The target was a death domain-containing protein from Euteleosteomorpha.

Target sequence: MVRAVPSDRQLSRLASRLGSEWESVLLDLCLSTGALYCCHADHPLSLHGKVLAGLIQWRQSQGRSATVHRLLQSLQAADVHPSTLDEVFQ

Starting nanobody, numbered sequentially along the chain: QVQLQESGGGLVQPGGSLRLSCAASGSTSGLLGMGWYRQTPGNQRELVATIRSRGRAFYADSLKGRFTISRENAENTVYLQMNSLKPEDTAIYYCKYLQLHEEEGILRYWGQGTQVTVSS

Backbone model:
């Protein structure tokens, strides 16, 4: 459901598969630089933790507007691997 | 809808080369990426290579160095250059097109496949 809010499972699977593009994805989703700083500070030893925290914060901040479609637009803009999209959003 | 036309398969001797092509036509806006998969009887399709909308390529680990994916942006066409072919590369090769659609989300299109046979 592209208008649904992404589940915890979808966000966790995405966080496991994003690499260096994760910050640009979150910035495109309009996460603030302060929020990104908190992702780094709260999860200093875990890239998965950083990315997941940022995605959860985006989802919470946007509520019902935090849709799978909006997430896909940001993933496309960051040129995320097609295989990642294919796997996460079955 | 997106329609995919594959070509370039055939019979080749071990050590030879083939170049597969896949042309996408129809409603092709929203490209997320294209790729090549291959399938032998009784097995699932396996990834060979993908190319992102901005041209960066990814390859299955065992195939890197022998196969090269490229894309011609103006034609919505991807190519798979296959060098140093081995009998193990014998398979049906499928093109895949991944599209972001405003209402449907991710749409997945497959070509009909092109046979590659490597034997003496």
């Amino acid at each position: 459901m592209v208008r649904a809010v992404p589940s915890d499972r979808q966000l966790s699977r995405l966080a496991s598969r994003l690499g260096s593009e994760w910050e640009s994805v979150l910035l495109d989703l309009c996460l603030s630089t302060g929020a990104l700083y908190c992702c780094h500070a709260d999860h200093p030893l875990s890239l998965h933790g950083k990315v997941l925290a940022g995605l959860i914060q985006w989802r919470q901040s946007q509520g019902r507007s935090a849709t799978v479609h909006r997430l896909l637009q940001s993933l496309q803009a960051a040129d995320v691997h097609p295989s990642t999209l294919d796997e996460v959003f079955q | 809808q997106v329609q995919l036309q594959e070509s370039g398969g055939g019979l080749v001797q071990p050590g030879g080369s083939l170049r597969l092509s896949c042309a996408a036509s129809g409603s092709t806006s929203g490209l997320l990426g294209m790729g090549w998969y291959r399938q032998t009887p009784g097995n699932q399709r396996e990834l060979v290579a993908t190319i992102r909308s901005r041209g960066r390529a990814f390859y299955a680990d065992s195939l890197k160095g022998r196969f090269t994916i490229s894309r011609e942006n103006a034609e919505n066409t991807v190519y798979l250059q296959m060098n140093s072919l081995k009998p193990e590369d014998t398979a049906i090769y499928y093109c895949k097109y991944l599209q972001l659609h405003e209402e449907e989300g991710i749409l997945r299109y497959w070509g009909q496949g092109t046979q590659v046979t490597v034997s003496s």

All structures and changes in binding were computed, not measured.

## Round 1: position 54

The arginine 54 to tyrosine variant was predicted to bind less avidly than the starting design, which remained the incumbent. Arg54, in CDR2, had rested against the target's Asp79, and the variant could not be placed reliably. In this background, a positive charge near that carboxylate may have helped.

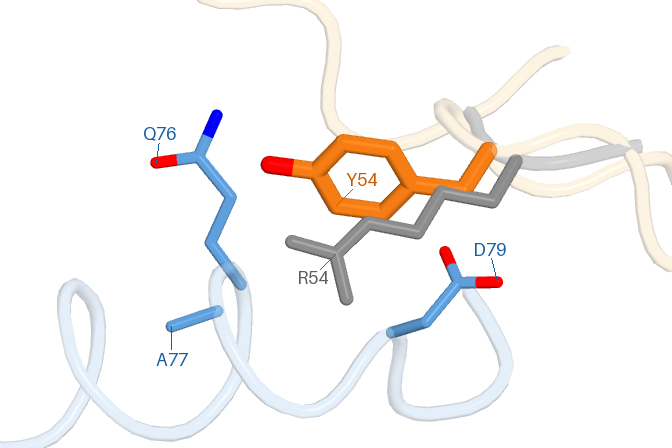
Arginine 54 (gray) to tyrosine (orange), with target Gln76, Ala77 and Asp79 (blue). In every panel, a dashed line is a polar contact in that particular model; the description keeps to bonds found in a majority of the models.

## Round 2: position 58

With phenylalanine 58 to tyrosine, predicted binding stayed put, and the edit was dropped. Either ring lay against the target's His81, so the added hydroxyl apparently offered this CDR2 position little.

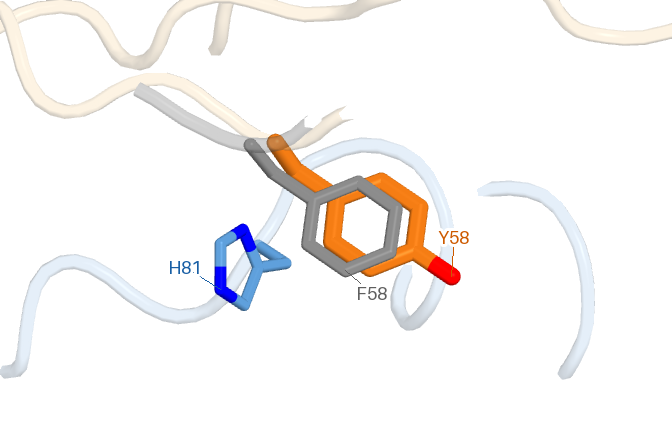
Phenylalanine 58 to tyrosine, beside target His81.

## Round 3: position 106

The computed effect of isoleucine 106 to methionine on affinity was beneficial, and the variant became the incumbent. Both side chains reached from CDR3 to the target's hydrophobic Leu72, Leu85 and Phe89. Flexible methionine may have fitted better, though the shared contacts did not establish this. Elsewhere, the binder's Arg54 gained a salt bridge to target Asp79.

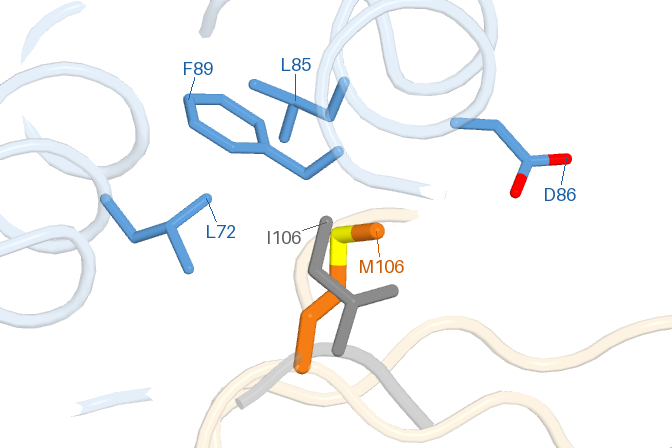
Isoleucine 106 to methionine, with target Leu72, Leu85, Asp86 and Phe89.

## Round 4: position 58

The prediction for phenylalanine 58 to tyrosine, now alongside Met106, was essentially no change. Tyrosine only grazed the target's His81, against which phenylalanine had packed, and the incumbent was kept.

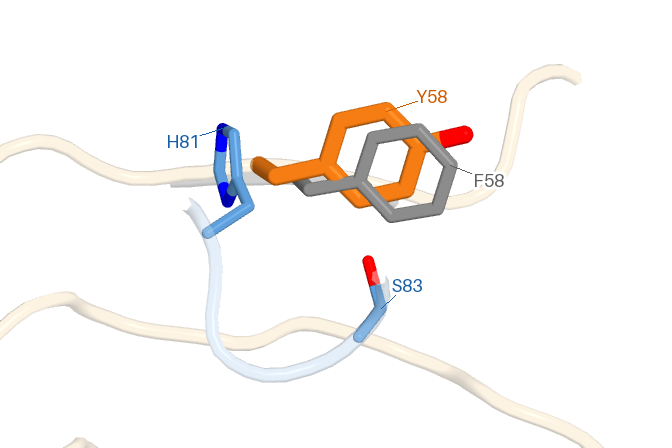
Phenylalanine 58 to tyrosine, near target His81 and Ser83.

## Round 5: positions 32, 51, 53 and 108

A variant combining leucine 32 to glutamine, isoleucine 51 to proline, serine 53 to alanine and arginine 108 to phenylalanine was expected to bind far less avidly than the incumbent. It had no dependable pose and was discarded.

In CDR1, Leu32 had packed against target Gln76 and Leu85. In CDR2, Ile51 had skimmed target Pro82, and Ser53 had hydrogen-bonded to target Asp79. In CDR3, Arg108 had formed a salt bridge with target Asp86 and hydrogen bonds to the backbone of Asp86 and Phe89, which phenylalanine cannot do. Proline could also have distorted CDR2, and no single edit could be blamed.

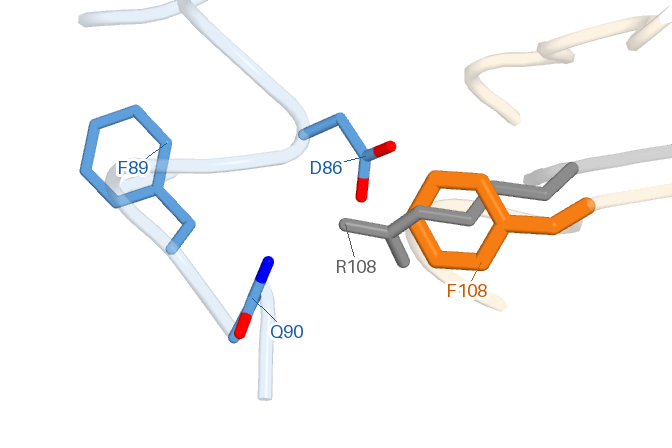
Arginine 108 to phenylalanine, with target Asp86, Phe89 and Gln90.

## Round 6: positions 29, 56, 102 and 106

With serine 29 to aspartate, arginine 56 to lysine, glutamate 102 to tyrosine and methionine 106 to leucine, modelled binding went down, and none was retained. Position 29 made no lasting contact either way, and position 56 lost a faint one with target His81. Glu102 had hydrogen-bonded through its backbone to target Arg3, whereas tyrosine just brushed target His69.

Leu106 lost touch with target Leu72 and only grazed Leu85 and Phe89, and the binder's Arg54 lost its salt bridge. This combination seemed to loosen the interface, but the edits could not be separated.

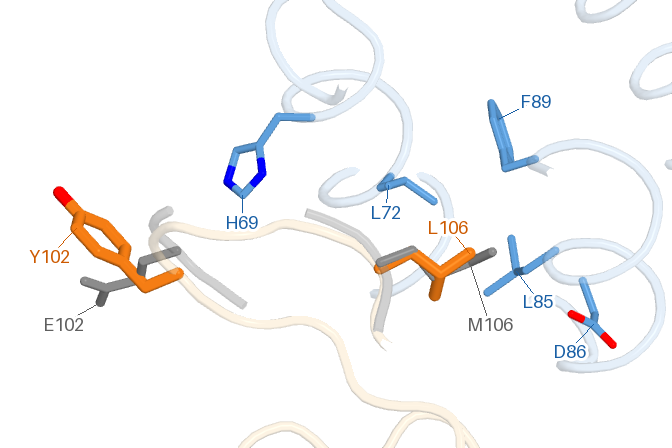
Methionine 106 to leucine and glutamate 102 to tyrosine, with target His69, Leu72, Leu85 and Phe89.

## Round 7: position 108

The predicted effect of arginine 108 to methionine on affinity was strongly detrimental, so the incumbent stood. No reliable pose emerged. Methionine is long and flexible but has neither arginine's charge nor its hydrogen-bond donors, suggesting that the polar bonds to target Asp86 and Phe89 mattered more than packing against nearby Gln90.

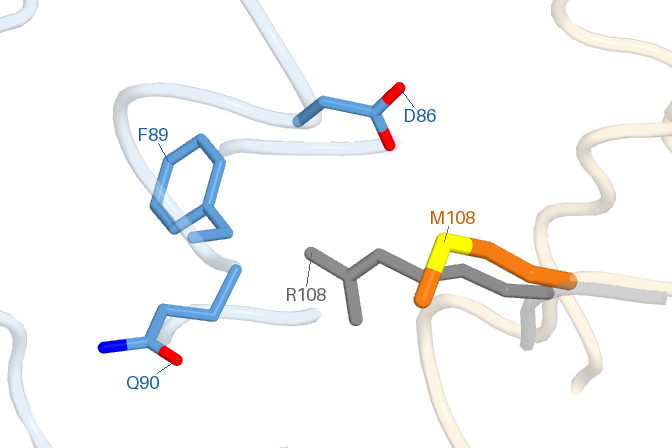
Arginine 108 to methionine, with target Asp86, Phe89 and Gln90.

## Round 8: position 53

The computed verdict on serine 53 to isoleucine was little change, and serine stayed. The side-chain hydrogen bond to target Asp79 disappeared, while the one from the binder's backbone survived, so the hydroxyl appeared dispensable. The neighboring Arg52 lost its salt bridge to Asp79 and gained packing against target Val80.

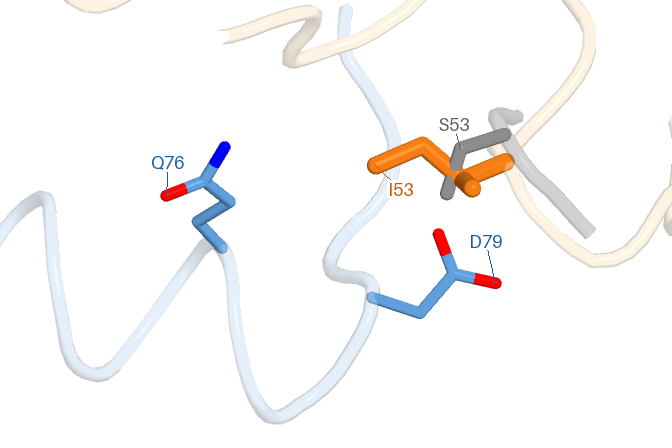
Serine 53 to isoleucine, with target Gln76 and Asp79.

## Round 9: position 31

The leucine 31 to phenylalanine variant was predicted to bind about as well as the incumbent and was not adopted. This CDR1 residue hydrogen-bonded to target Gln76 through its backbone in both designs, and the larger ring found no new partner.

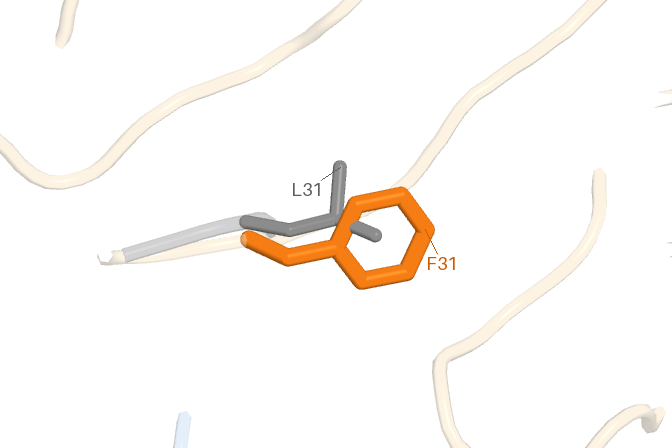
Leucine 31 to phenylalanine, with no target residue close enough to be drawn.

## Round 10: positions 53, 54, 100 and 103

With serine 53 to tyrosine, arginine 54 to threonine, leucine 100 to aspartate and glutamate 103 to glutamine, predicted binding fell sharply. The variant lacked a credible pose and was set aside.

Ser53 and Arg54 had both engaged target Asp79, while Glu103 had only skimmed target Val2. In CDR3, Leu100 had lain against the target's helical His69, Leu72 and Gln73, where burying a carboxylate would probably be costly. That was one plausible cause among several.

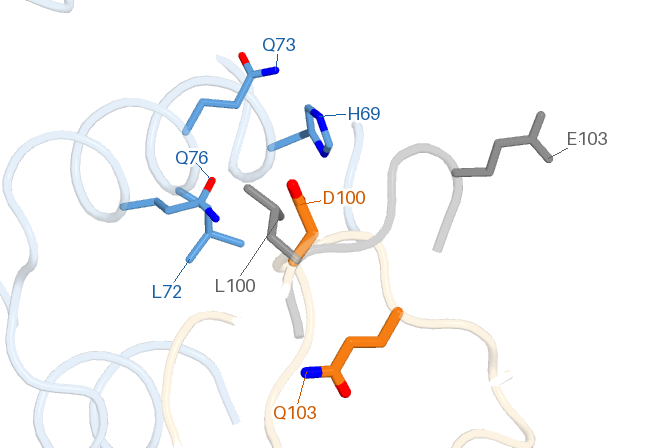
Leucine 100 to aspartate and glutamate 103 to glutamine, laid onto the earlier design's pose, with target His69, Leu72, Gln73 and Gln76.

## Round 11: positions 50, 52, 57 and 98

The joint effect of threonine 50 to tyrosine, arginine 52 to lysine, alanine 57 to serine and leucine 98 to phenylalanine was computed to be highly detrimental, and all were dropped. The variant could not be positioned with confidence.

Arg52 had bonded to target Asp79 and packed against His81 and Pro82. Thr50 and Ala57 had lightly touched target His81, and Leu98 had rested on target Pro82. New aromatic rings at 50 and 98 may have crowded this region, although neither was tested alone.

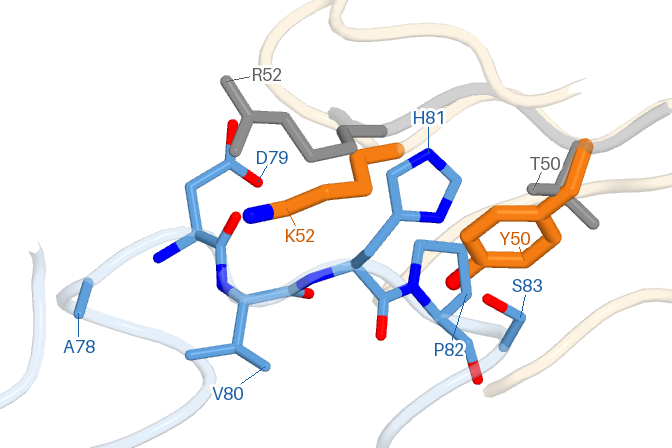
Arginine 52 to lysine and threonine 50 to tyrosine, laid onto the earlier design's pose, with target Asp79, His81, Pro82 and Ser83.

## Round 12: position 108

The prediction for arginine 108 to glutamine was a large loss, with no trustworthy pose, and arginine was retained. Glutamine can donate hydrogen bonds but is shorter and neutral. Polarity alone thus seemed unable to replace arginine's hold on target Asp86 and the Phe89 backbone.

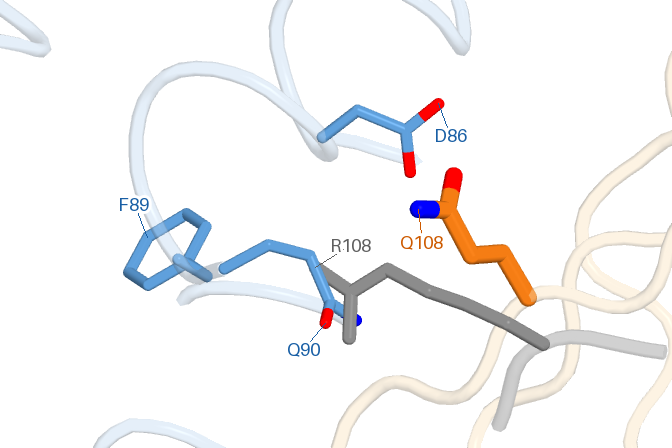
Arginine 108 to glutamine, with target Asp86, Phe89 and Gln90.

## Round 13: position 52

The arginine 52 to threonine variant was expected to bind far more avidly than the incumbent, and replaced it. Threonine gave up the salt bridge to target Asp79 and the contact with His81, but hydrogen-bonded to Asp79 and still packed against it and Pro82.

Other CDR2 residues gained contacts: Thr50 with target His81, Phe58 with target Pro82, and Arg56 through a hydrogen bond to the Asp79 backbone. The smaller side chain probably let CDR2 settle more closely against this part of the target.

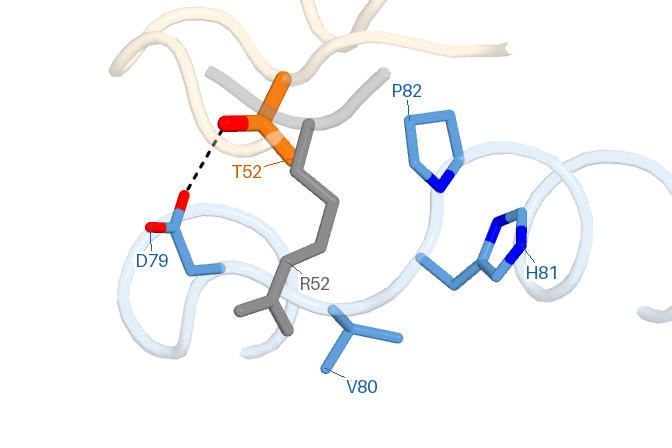
Arginine 52 to threonine, with target Asp79, Val80, His81 and Pro82.

## Round 14: position 31

With leucine 31 to lysine, computed binding went down, so leucine stayed. The backbone hydrogen bond to target Gln76 persisted, and the contacts did not explain the decline.

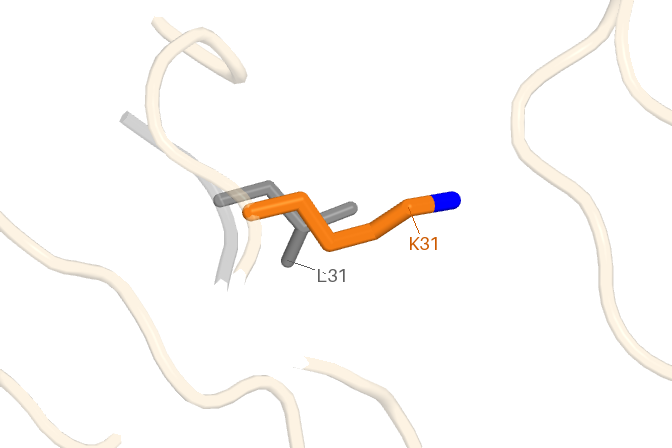
Leucine 31 to lysine, with no target residue close enough to be drawn.

## Round 15: position 108

The expected effect of arginine 108 to histidine on affinity was detrimental, and the incumbent was unchanged. Histidine hydrogen-bonded to target Asp86 but lost the salt bridge and the bonds to the target's backbone, probably because it is shorter and mostly neutral. The binder's Leu98 gained contact with target Leu85, while Thr50 lost its packing against target His81.

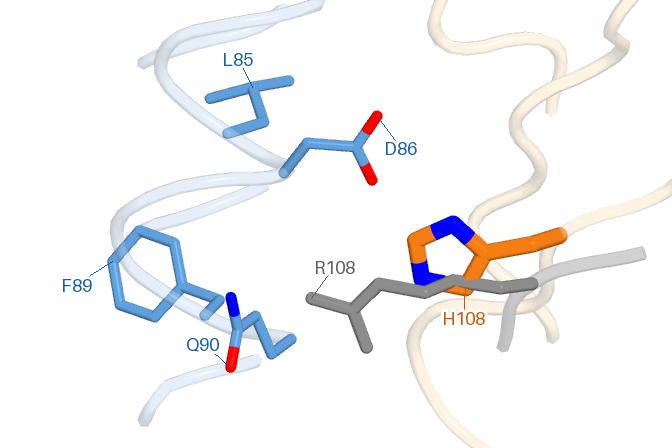
Arginine 108 to histidine, with target Leu85, Asp86, Phe89 and Gln90.

## Round 16: positions 54, 101, 102 and 106

The prediction for arginine 54 to tyrosine, histidine 101 to leucine, glutamate 102 to tyrosine and methionine 106 to leucine together was a gain, and all were carried forward.

Tyr54 exchanged a hydrogen bond to the target's Ala77 backbone for packing against Gln76, while staying on Asp79. Position 101 grazed target His69 before and after. Tyr102 gave up a salt bridge with target Arg3 but packed against both Arg3 and His69. Leu106 contacted target Leu72 and Phe89, where methionine had contacted Leu85 and Phe89. The binder's Leu98 and Arg108 lost packing against target Pro82 and Asp86, respectively.

Broader aromatic packing may have helped, but no edit was isolated. Tyr54, Tyr102 and Leu106 had all appeared in poorer variants before Thr52 was introduced, so their value may have depended on context.

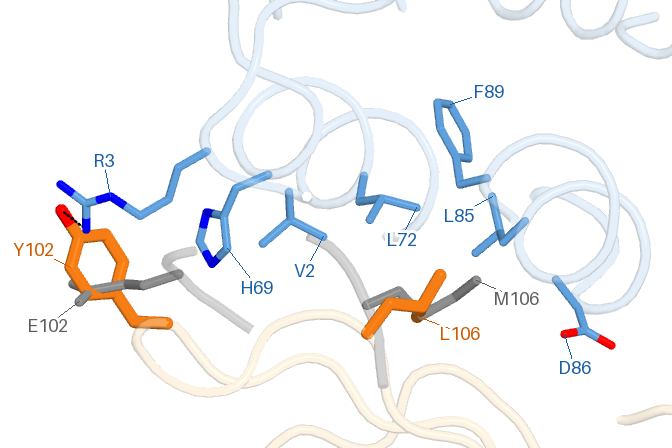
Methionine 106 to leucine and glutamate 102 to tyrosine, with target Arg3, His69, Leu72, Leu85 and Phe89.

## The best design and the target's preferences

The round 16 variant was the best overall, with a confidently modelled interface and far stronger predicted binding than the start. It differed by Thr52, Tyr54, Leu101, Tyr102 and Leu106.

Final sequence: QVQLQESGGGLVQPGGSLRLSCAASGSTSGLLGMGWYRQTPGNQRELVATITSYGRAFYADSLKGRFTISRENAENTVYLQMNSLKPEDTAIYYCKYLQLLYEEGLLRYWGQGTQVTVSS

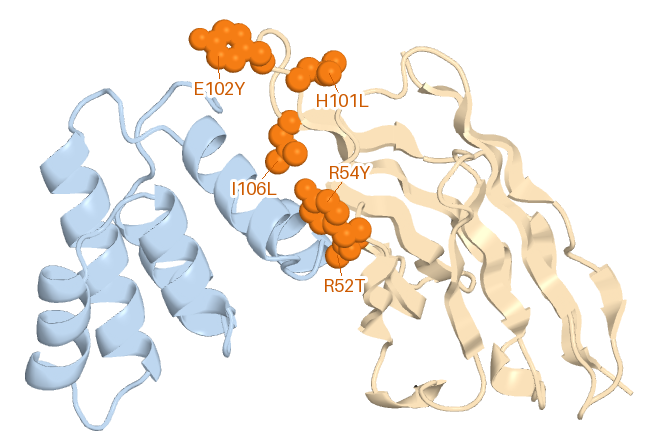
The final complex, with the target pale blue, the binder pale orange and side chains that differ from the start as orange spheres.

The predictions favored arginine at binder position 108, which paired with target Asp86 and bonded to the backbone of Asp86 and Phe89. The binder's Lys96 also paired with Asp86, though it was never varied. Around target Asp79, His81 and Pro82, they favored small, hydrogen-bonding threonine at 52, flanked by Thr50, Arg56 and an aromatic ring at 58. Arg56 also formed a salt bridge with target Glu21 in the final model.

The target's Leu72, Leu85 and Phe89 appeared to suit aliphatic side chains at binder positions 32, 100 and 106, although only 106 was varied alone. Tyrosines at 54 and 102 covered target Gln76 and Asp79, and Arg3 and His69, respectively, but were favored only within the final combination.

The predictions argued against replacing Arg108, restoring bulky arginine at 52 or placing lysine at 31. More tentatively, since these edits came in groups, they discouraged acid at 100, proline at 51 and large rings at 50 and 98.